The target is type II secretion system protein N from Pseudomonadota.

Target sequence: TPFTTLDLQGDVRLGWPDWRMIGQNAFGQLTVTIDSMSSRVSRVKPLGSYRAVLQAKGTDADLDLSTTQGPLFLDGHGSFGPGHGSFRGTAHAAPEQQANLAGLLNLLGHPIGNNQVSLIFGDATR

Starting minibinder sequence: MSNSSSFIAEFFAEILKFFQELEKALEKKGKDAVDIGKFEARFKFNGSNLKEELKKVVEQIIKLV

All structures and effects on binding described here come from computation, not experiment.

Would the binder variant D32L/F43N be predicted to bind more weakly or more strongly than the reference (the best design so far, here the starting one)?

Result: More weakly, most likely. In the reference, the binder's loop residue D32 makes a backbone hydrogen bond to target G23, while F43, in its second strand, pairs with and packs against target V12. The variant has no reliable modelled pose and is dropped. Replacing a hydrophobic ring with a polar amide may be costly, but either mutation could be responsible.

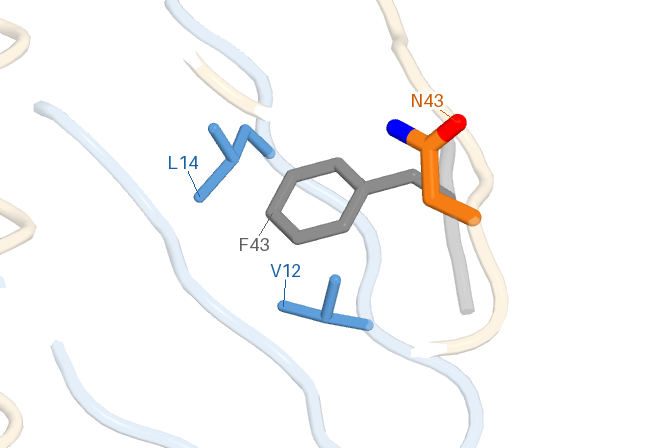
F43N near target V12 and L14, with the old side chain gray, the new one orange and target residues blue. Here and below, any dashes link polar atoms that lie close in one sampled model; the text follows the consensus of the predictions, so the two can differ.

Is N46K a predicted gain, a loss or neutral for binding?

Result: Neutral. N46, in the binder's second strand, only grazes target F3, L8 and Q9. Lysine rests against Q9, but this contact appears to add little, and the reference stands.

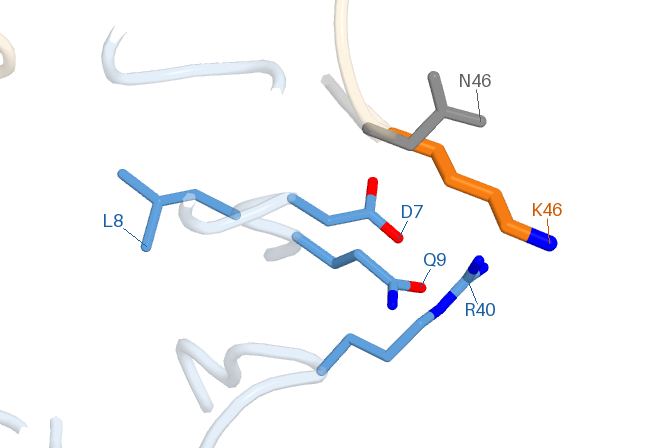
N46K with target D7, L8, Q9 and R40.

Is F39V/A41L an upgrade?

Result: No, a predicted downgrade. Both second-strand positions keep their backbone hydrogen bonds, to target W16 and L14 respectively, and both new side chains touch W16. Elsewhere, binder S4 loses its hydrogen bond to target L107, and binder I8 leaves target F121. Valine may cover the tryptophan less well than phenylalanine does, or leucine may crowd the site. Neither mutation is kept.

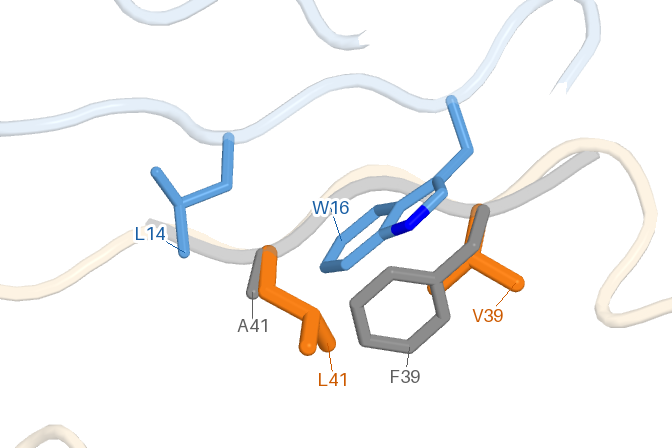
F39V/A41L beside target L14 and W16.

If the binder carried A9M, would its predicted binding get stronger?

Result: No, it would stay about the same. A9, in the binder's first helix, touches target F121. Methionine also reaches target F80, G85 and S86, while binder I8 loses target L119. The wider reach brings no net benefit, so alanine stays.

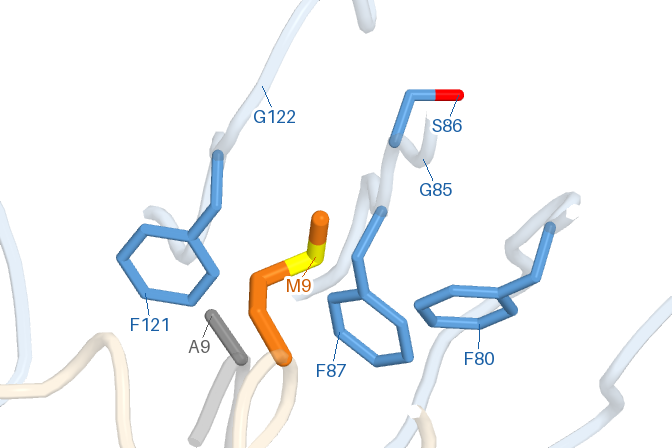
A9M among target F80, G85, S86, F87, F121 and G122.

Would the F12M variant be expected to bind more weakly or more strongly than the reference?

Result: More strongly, most likely. In the first helix, F12 packs against target A52 and L63, and methionine keeps only L63. However, binder F19 now reaches target L54, and binder F39 and A41 reach target L14, although the S4 hydrogen bond to target L107 and the I36 packing on target W19 disappear. A flexible hydrophobic chain may let the helix settle better than a rigid ring does. This variant becomes the reference.

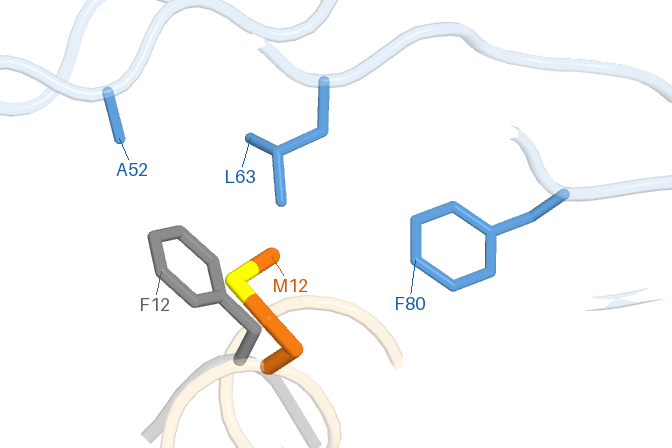
F12M near target A52, L63 and F80.

Does F43Y count as a gain, a loss or neutral in predicted binding?

Result: A large loss. The phenylalanine sits against target V12, where the binder's second strand pairs with the target, and with tyrosine no dependable pose emerges. Since the only addition is a hydroxyl, this hydrophobic site probably lacks room or a hydrogen-bond partner for it. F43 stays.

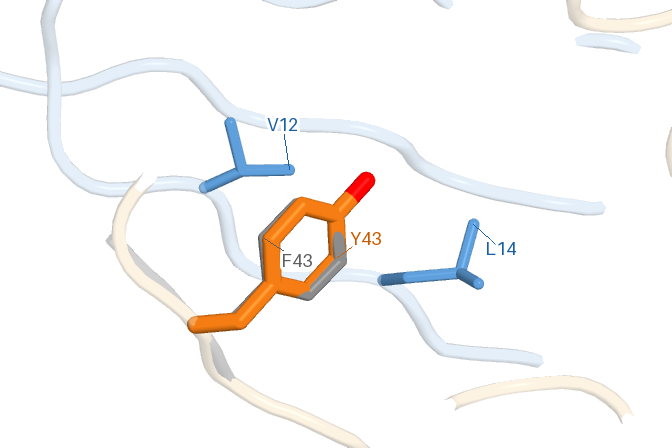
F43Y beside target V12 and L14.

Would R42E be an upgrade?

Result: No, more of a sidegrade in the prediction. R42, in the binder's second strand, lies against target R13, bringing positive charges together. Glutamate removes that repulsion and keeps the packing, but forms no salt bridge. Charge seems to matter little here, perhaps because water screens it, and the reference is unchanged.

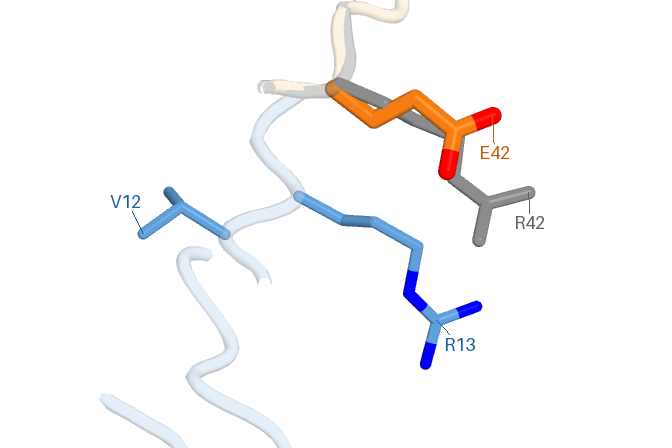
R42E with target V12 and R13.

With G37M/A41D, would the binder be expected to hold the target more tightly?

Result: No, predicted binding weakens greatly. The binder's G37, in the loop between its strands, makes a backbone hydrogen bond to target W16, whereas methionine merely brushes that region. Aspartate at 41 keeps the backbone bond to target L14 but loses alanine's packing, and binder F39 also leaves L14. The turn may need glycine's flexibility, and a charge beside leucine is probably unfavorable, but the two effects cannot be separated. Both mutations are discarded.

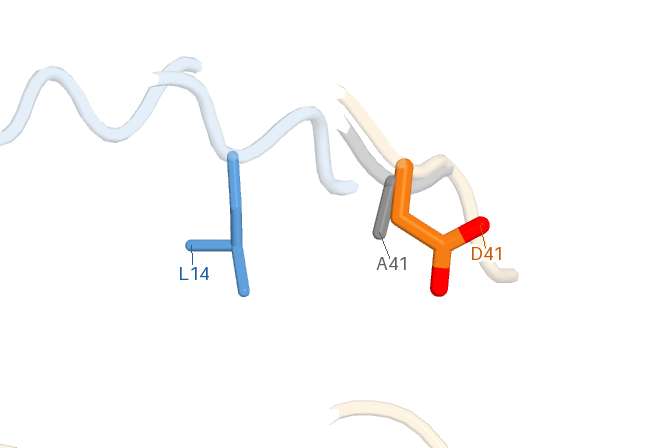
A41D next to target L14.

Should S2V make predicted binding weaker or stronger?

Result: Probably neither; the two designs are roughly equal. Near the binder's N-terminus, S2 touches and hydrogen-bonds to target H110 in the current reference. Valine makes no lasting contact, which suggests that this peripheral bond is dispensable. The reference keeps serine.

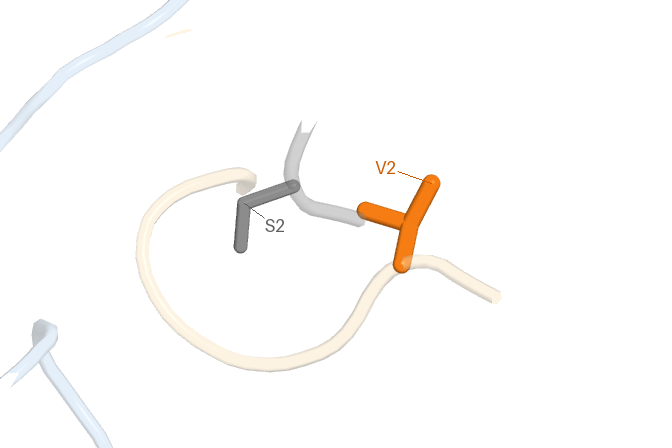
S2V, with the old binder laid onto the new pose and no target residue near enough to draw.

How should K38R/F45L be labelled for predicted binding: gain, loss or neutral?

Result: Gain. At loop position 38, arginine preserves lysine's backbone bond and packing with target P17. In the second strand, F45 touches target L8, Q9, G10 and V12, while leucine packs only against L8 and keeps the backbone bond to G10. Binder G47 gains a backbone hydrogen bond to target D7, and binder A41 loses its packing on target L14. A smaller side chain may seat the strand's end better, though neither mutation is tested alone. Both enter the reference.

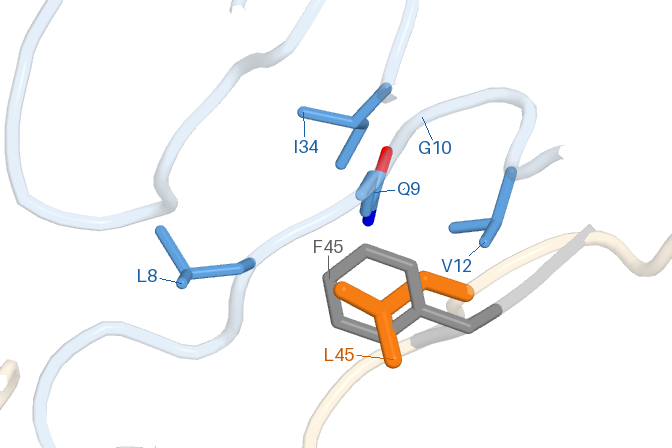
F45L among target L8, Q9, G10, V12 and I34.

Is L16Q an improvement?

Result: No, a predicted sidegrade. Leucine and glutamine at this first-helix position both pack against target F80, although the bond from binder G47 to target D7 disappears. Tolerance of a polar amide suggests a partly exposed site. Leucine is retained.

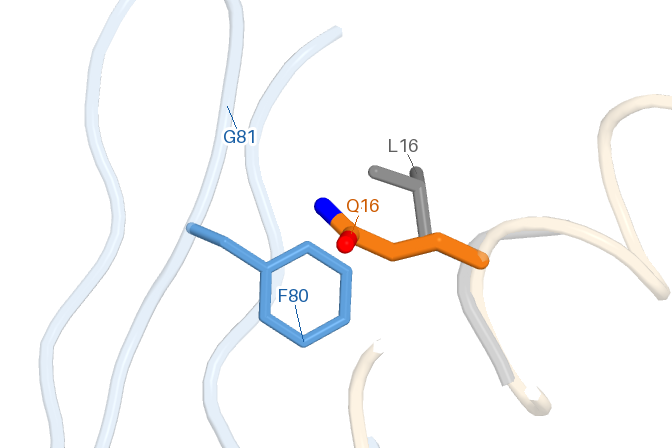
L16Q beside target F80 and G81.

If the binder carried D35P/N46H, would modelled binding strengthen?

Result: No, it would weaken sharply. D35, in the binder's first strand, lies against target R20, and proline loses that contact. Binder L22 and A33 also lose target M21 and I22, respectively. Histidine at 46, like asparagine, hardly engages target D7, L8 or Q9. Proline is the likelier cause, since it lacks a backbone NH and tends to distort strands, but this pair cannot prove it. The reference stands.

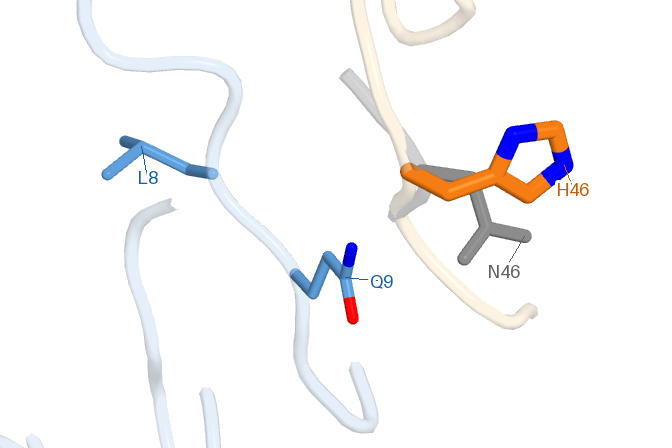
N46H near target L8 and Q9.

Would the K44R/L50F variant bind more weakly or more strongly in the model?

Result: More strongly, most likely. In the binder's second strand, arginine keeps lysine's salt bridge to target D11 and adds packing against target G10. In the second helix, phenylalanine takes over leucine's contact with target F3. The first helix also gains contacts, with F11, M12 and I15 reaching target V32, G78 and L54, respectively. Either the broader charged group or the aromatic pairing could help, and the two mutations are carried forward together.

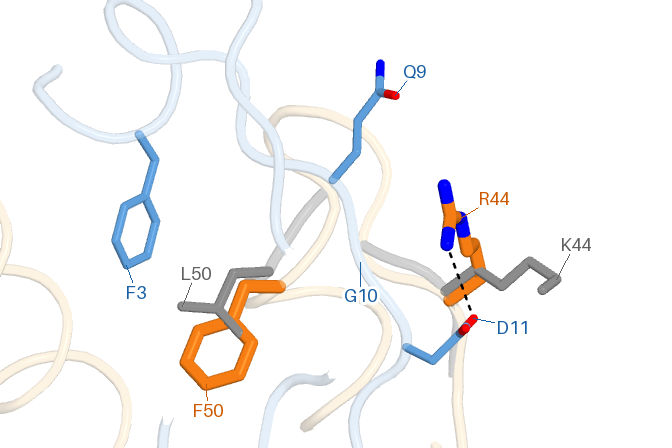
K44R/L50F with target F3, Q9, G10 and D11.

On this reference, is N46K a predicted gain, a loss or neutral?

Result: Neutral. The binder's asparagine skims target L8 and Q9, and lysine does no more than skim these and D7. The side chain seems to contribute little in either background, so N46 remains.

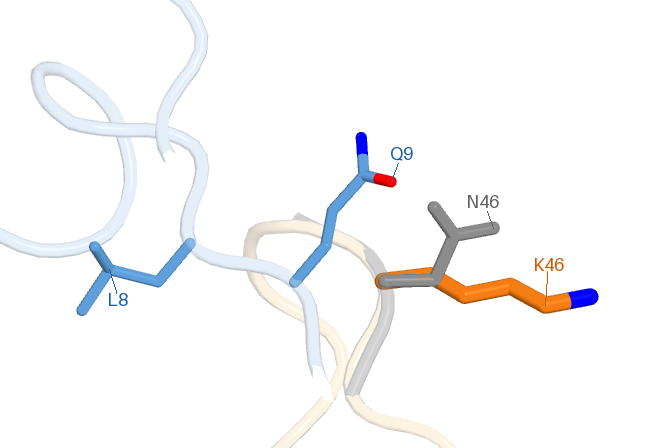
N46K beside target L8 and Q9.

Is I8T/R44L an upgrade?

Result: No, a large predicted downgrade. I8, in the binder's first helix, packs against target F87, L119 and F121, and the smaller, polar threonine loses L119. Leucine at 44 still touches target D11 but cannot form a salt bridge. Binder M12 also loses target G78, and binder I15 loses target L54 and F80. Each mutation plausibly mismatches its surroundings, though their shares of the loss are unknown. Neither is adopted.

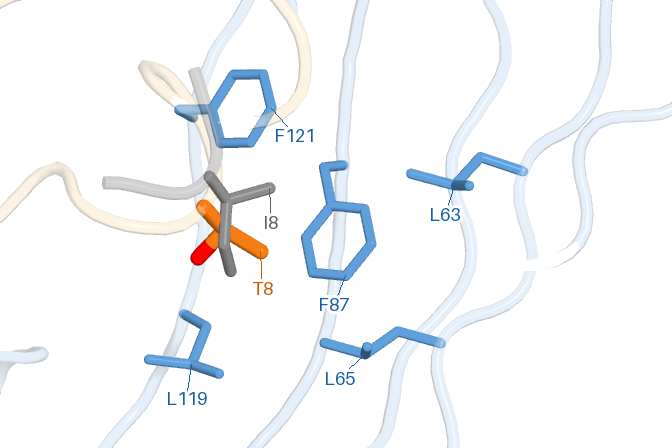
I8T among target L63, L65, F87, L119 and F121.

Would a binder carrying S5A be expected to bind more strongly?

Result: No, about the same. At the start of the binder's first helix, S5 hydrogen-bonds to the backbone of target I120. With alanine, there is instead a backbone bond to target L108 and packing against target L119. The exchange appears even, and serine stays.

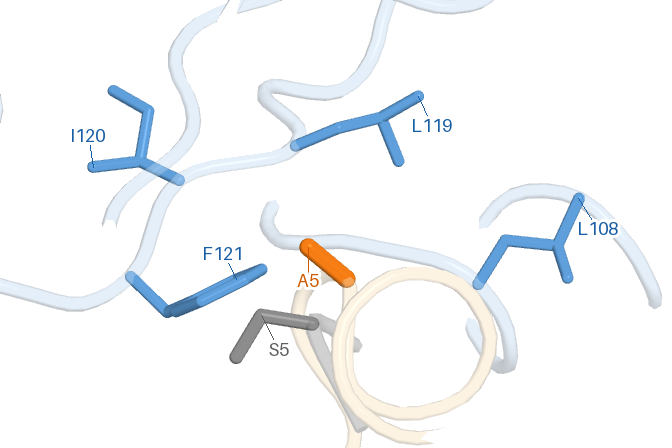
S5A near target L108, L119, I120 and F121.

Is the R38W/F43V variant predicted to bind more weakly or more strongly than the reference?

Result: Far more weakly. Tryptophan in the binder's loop packs against target W16 and P17 but loses the backbone bond to P17. Valine at 43 keeps the backbone bond to target V12 without phenylalanine's packing. The first helix also loses contacts with target G78, F80 and P82. Together with F43N and F43Y, this suggests that position 43 needs a large, wholly nonpolar side chain, although R38W may share the blame. The reference is unchanged.

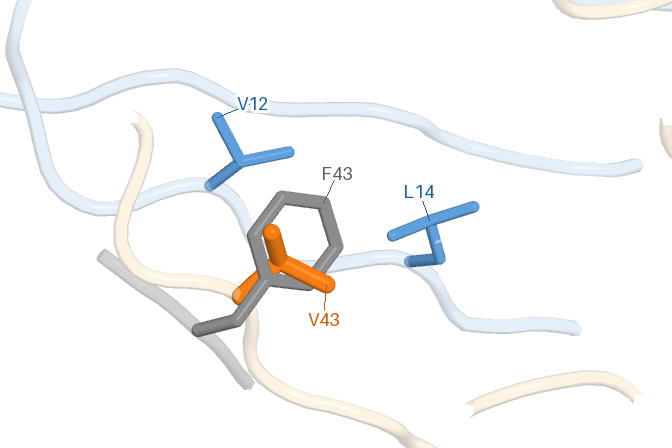
F43V with target V12 and L14.

Does L16Q/N46K amount to a gain, a loss or no change in predicted binding?

Result: Essentially no change. The binder's L16 now packs against target F80, G81 and P82. Glutamine keeps F80 and hydrogen-bonds to the G81 backbone, while lysine at 46 remains marginal. Small contact changes elsewhere run both ways. Like each mutation alone, the pair makes little difference and is not kept.

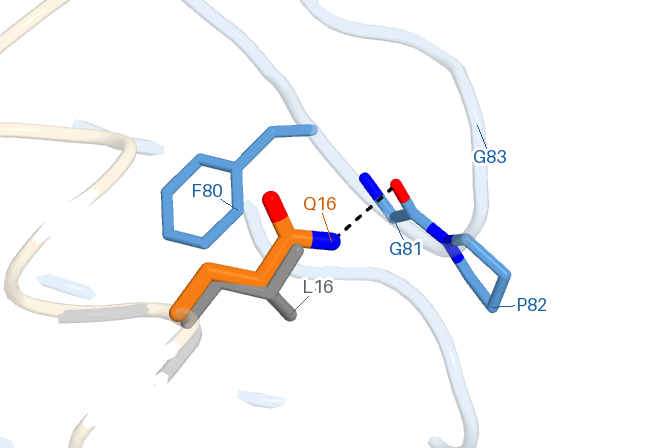
L16Q beside target F80, G81, P82 and G83.

The best design overall carries F12M/K38R/K44R/F45L/L50F. Its interface is modelled with confidence, and it is predicted to bind far better than the starting design.

Final sequence: MSNSSSFIAEFMAEILKFFQELEKALEKKGKDAVDIGRFEARFRLNGSNFKEELKKVVEQIIKLV

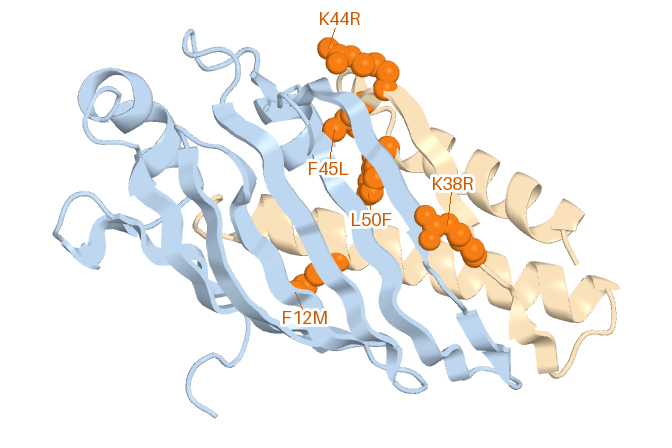
The final complex, with the target pale blue, the binder pale orange and the side chains that differ from the start as orange spheres.

The predictions favor a binder that pairs its strands with the target's and lays a hydrophobic helix across the neighboring surface. Backbone bonds run from binder V34 and I36 to target M21 and W19, and from binder F39, A41, F43, L45 and G47 to target W16, L14, V12, G10 and L8. The clearest side-chain preference is phenylalanine at binder position 43, against target V12. The favored design also has an aromatic at 39, alanine at 41 and glycine at 37. Its arginine at 44 facing target D11, leucine at 45, arginine at 38 and phenylalanine at 50 facing target F3 are supported only through paired mutations.

On the binder's first helix, the predictions favor flexible methionine at 12, which ends up among target L63, F80, F87 and F121. Hydrophobic F7, I8, F11, I15 and F19 supply much of the surrounding packing. Binder positions 2, 5, 9, 16, 42 and 46 tolerate the substitutions tried, without predicted benefit.

The changes to avoid are polar or smaller side chains at binder position 43 and, on the less certain evidence of double mutants, proline at 35, replacing glycine at 37, bulk or charge at 41, a polar residue at 8 and loss of the positive charge at 44. Extra contacts alone do not ensure stronger predicted binding, and fit within the hydrophobic patches seems to matter more.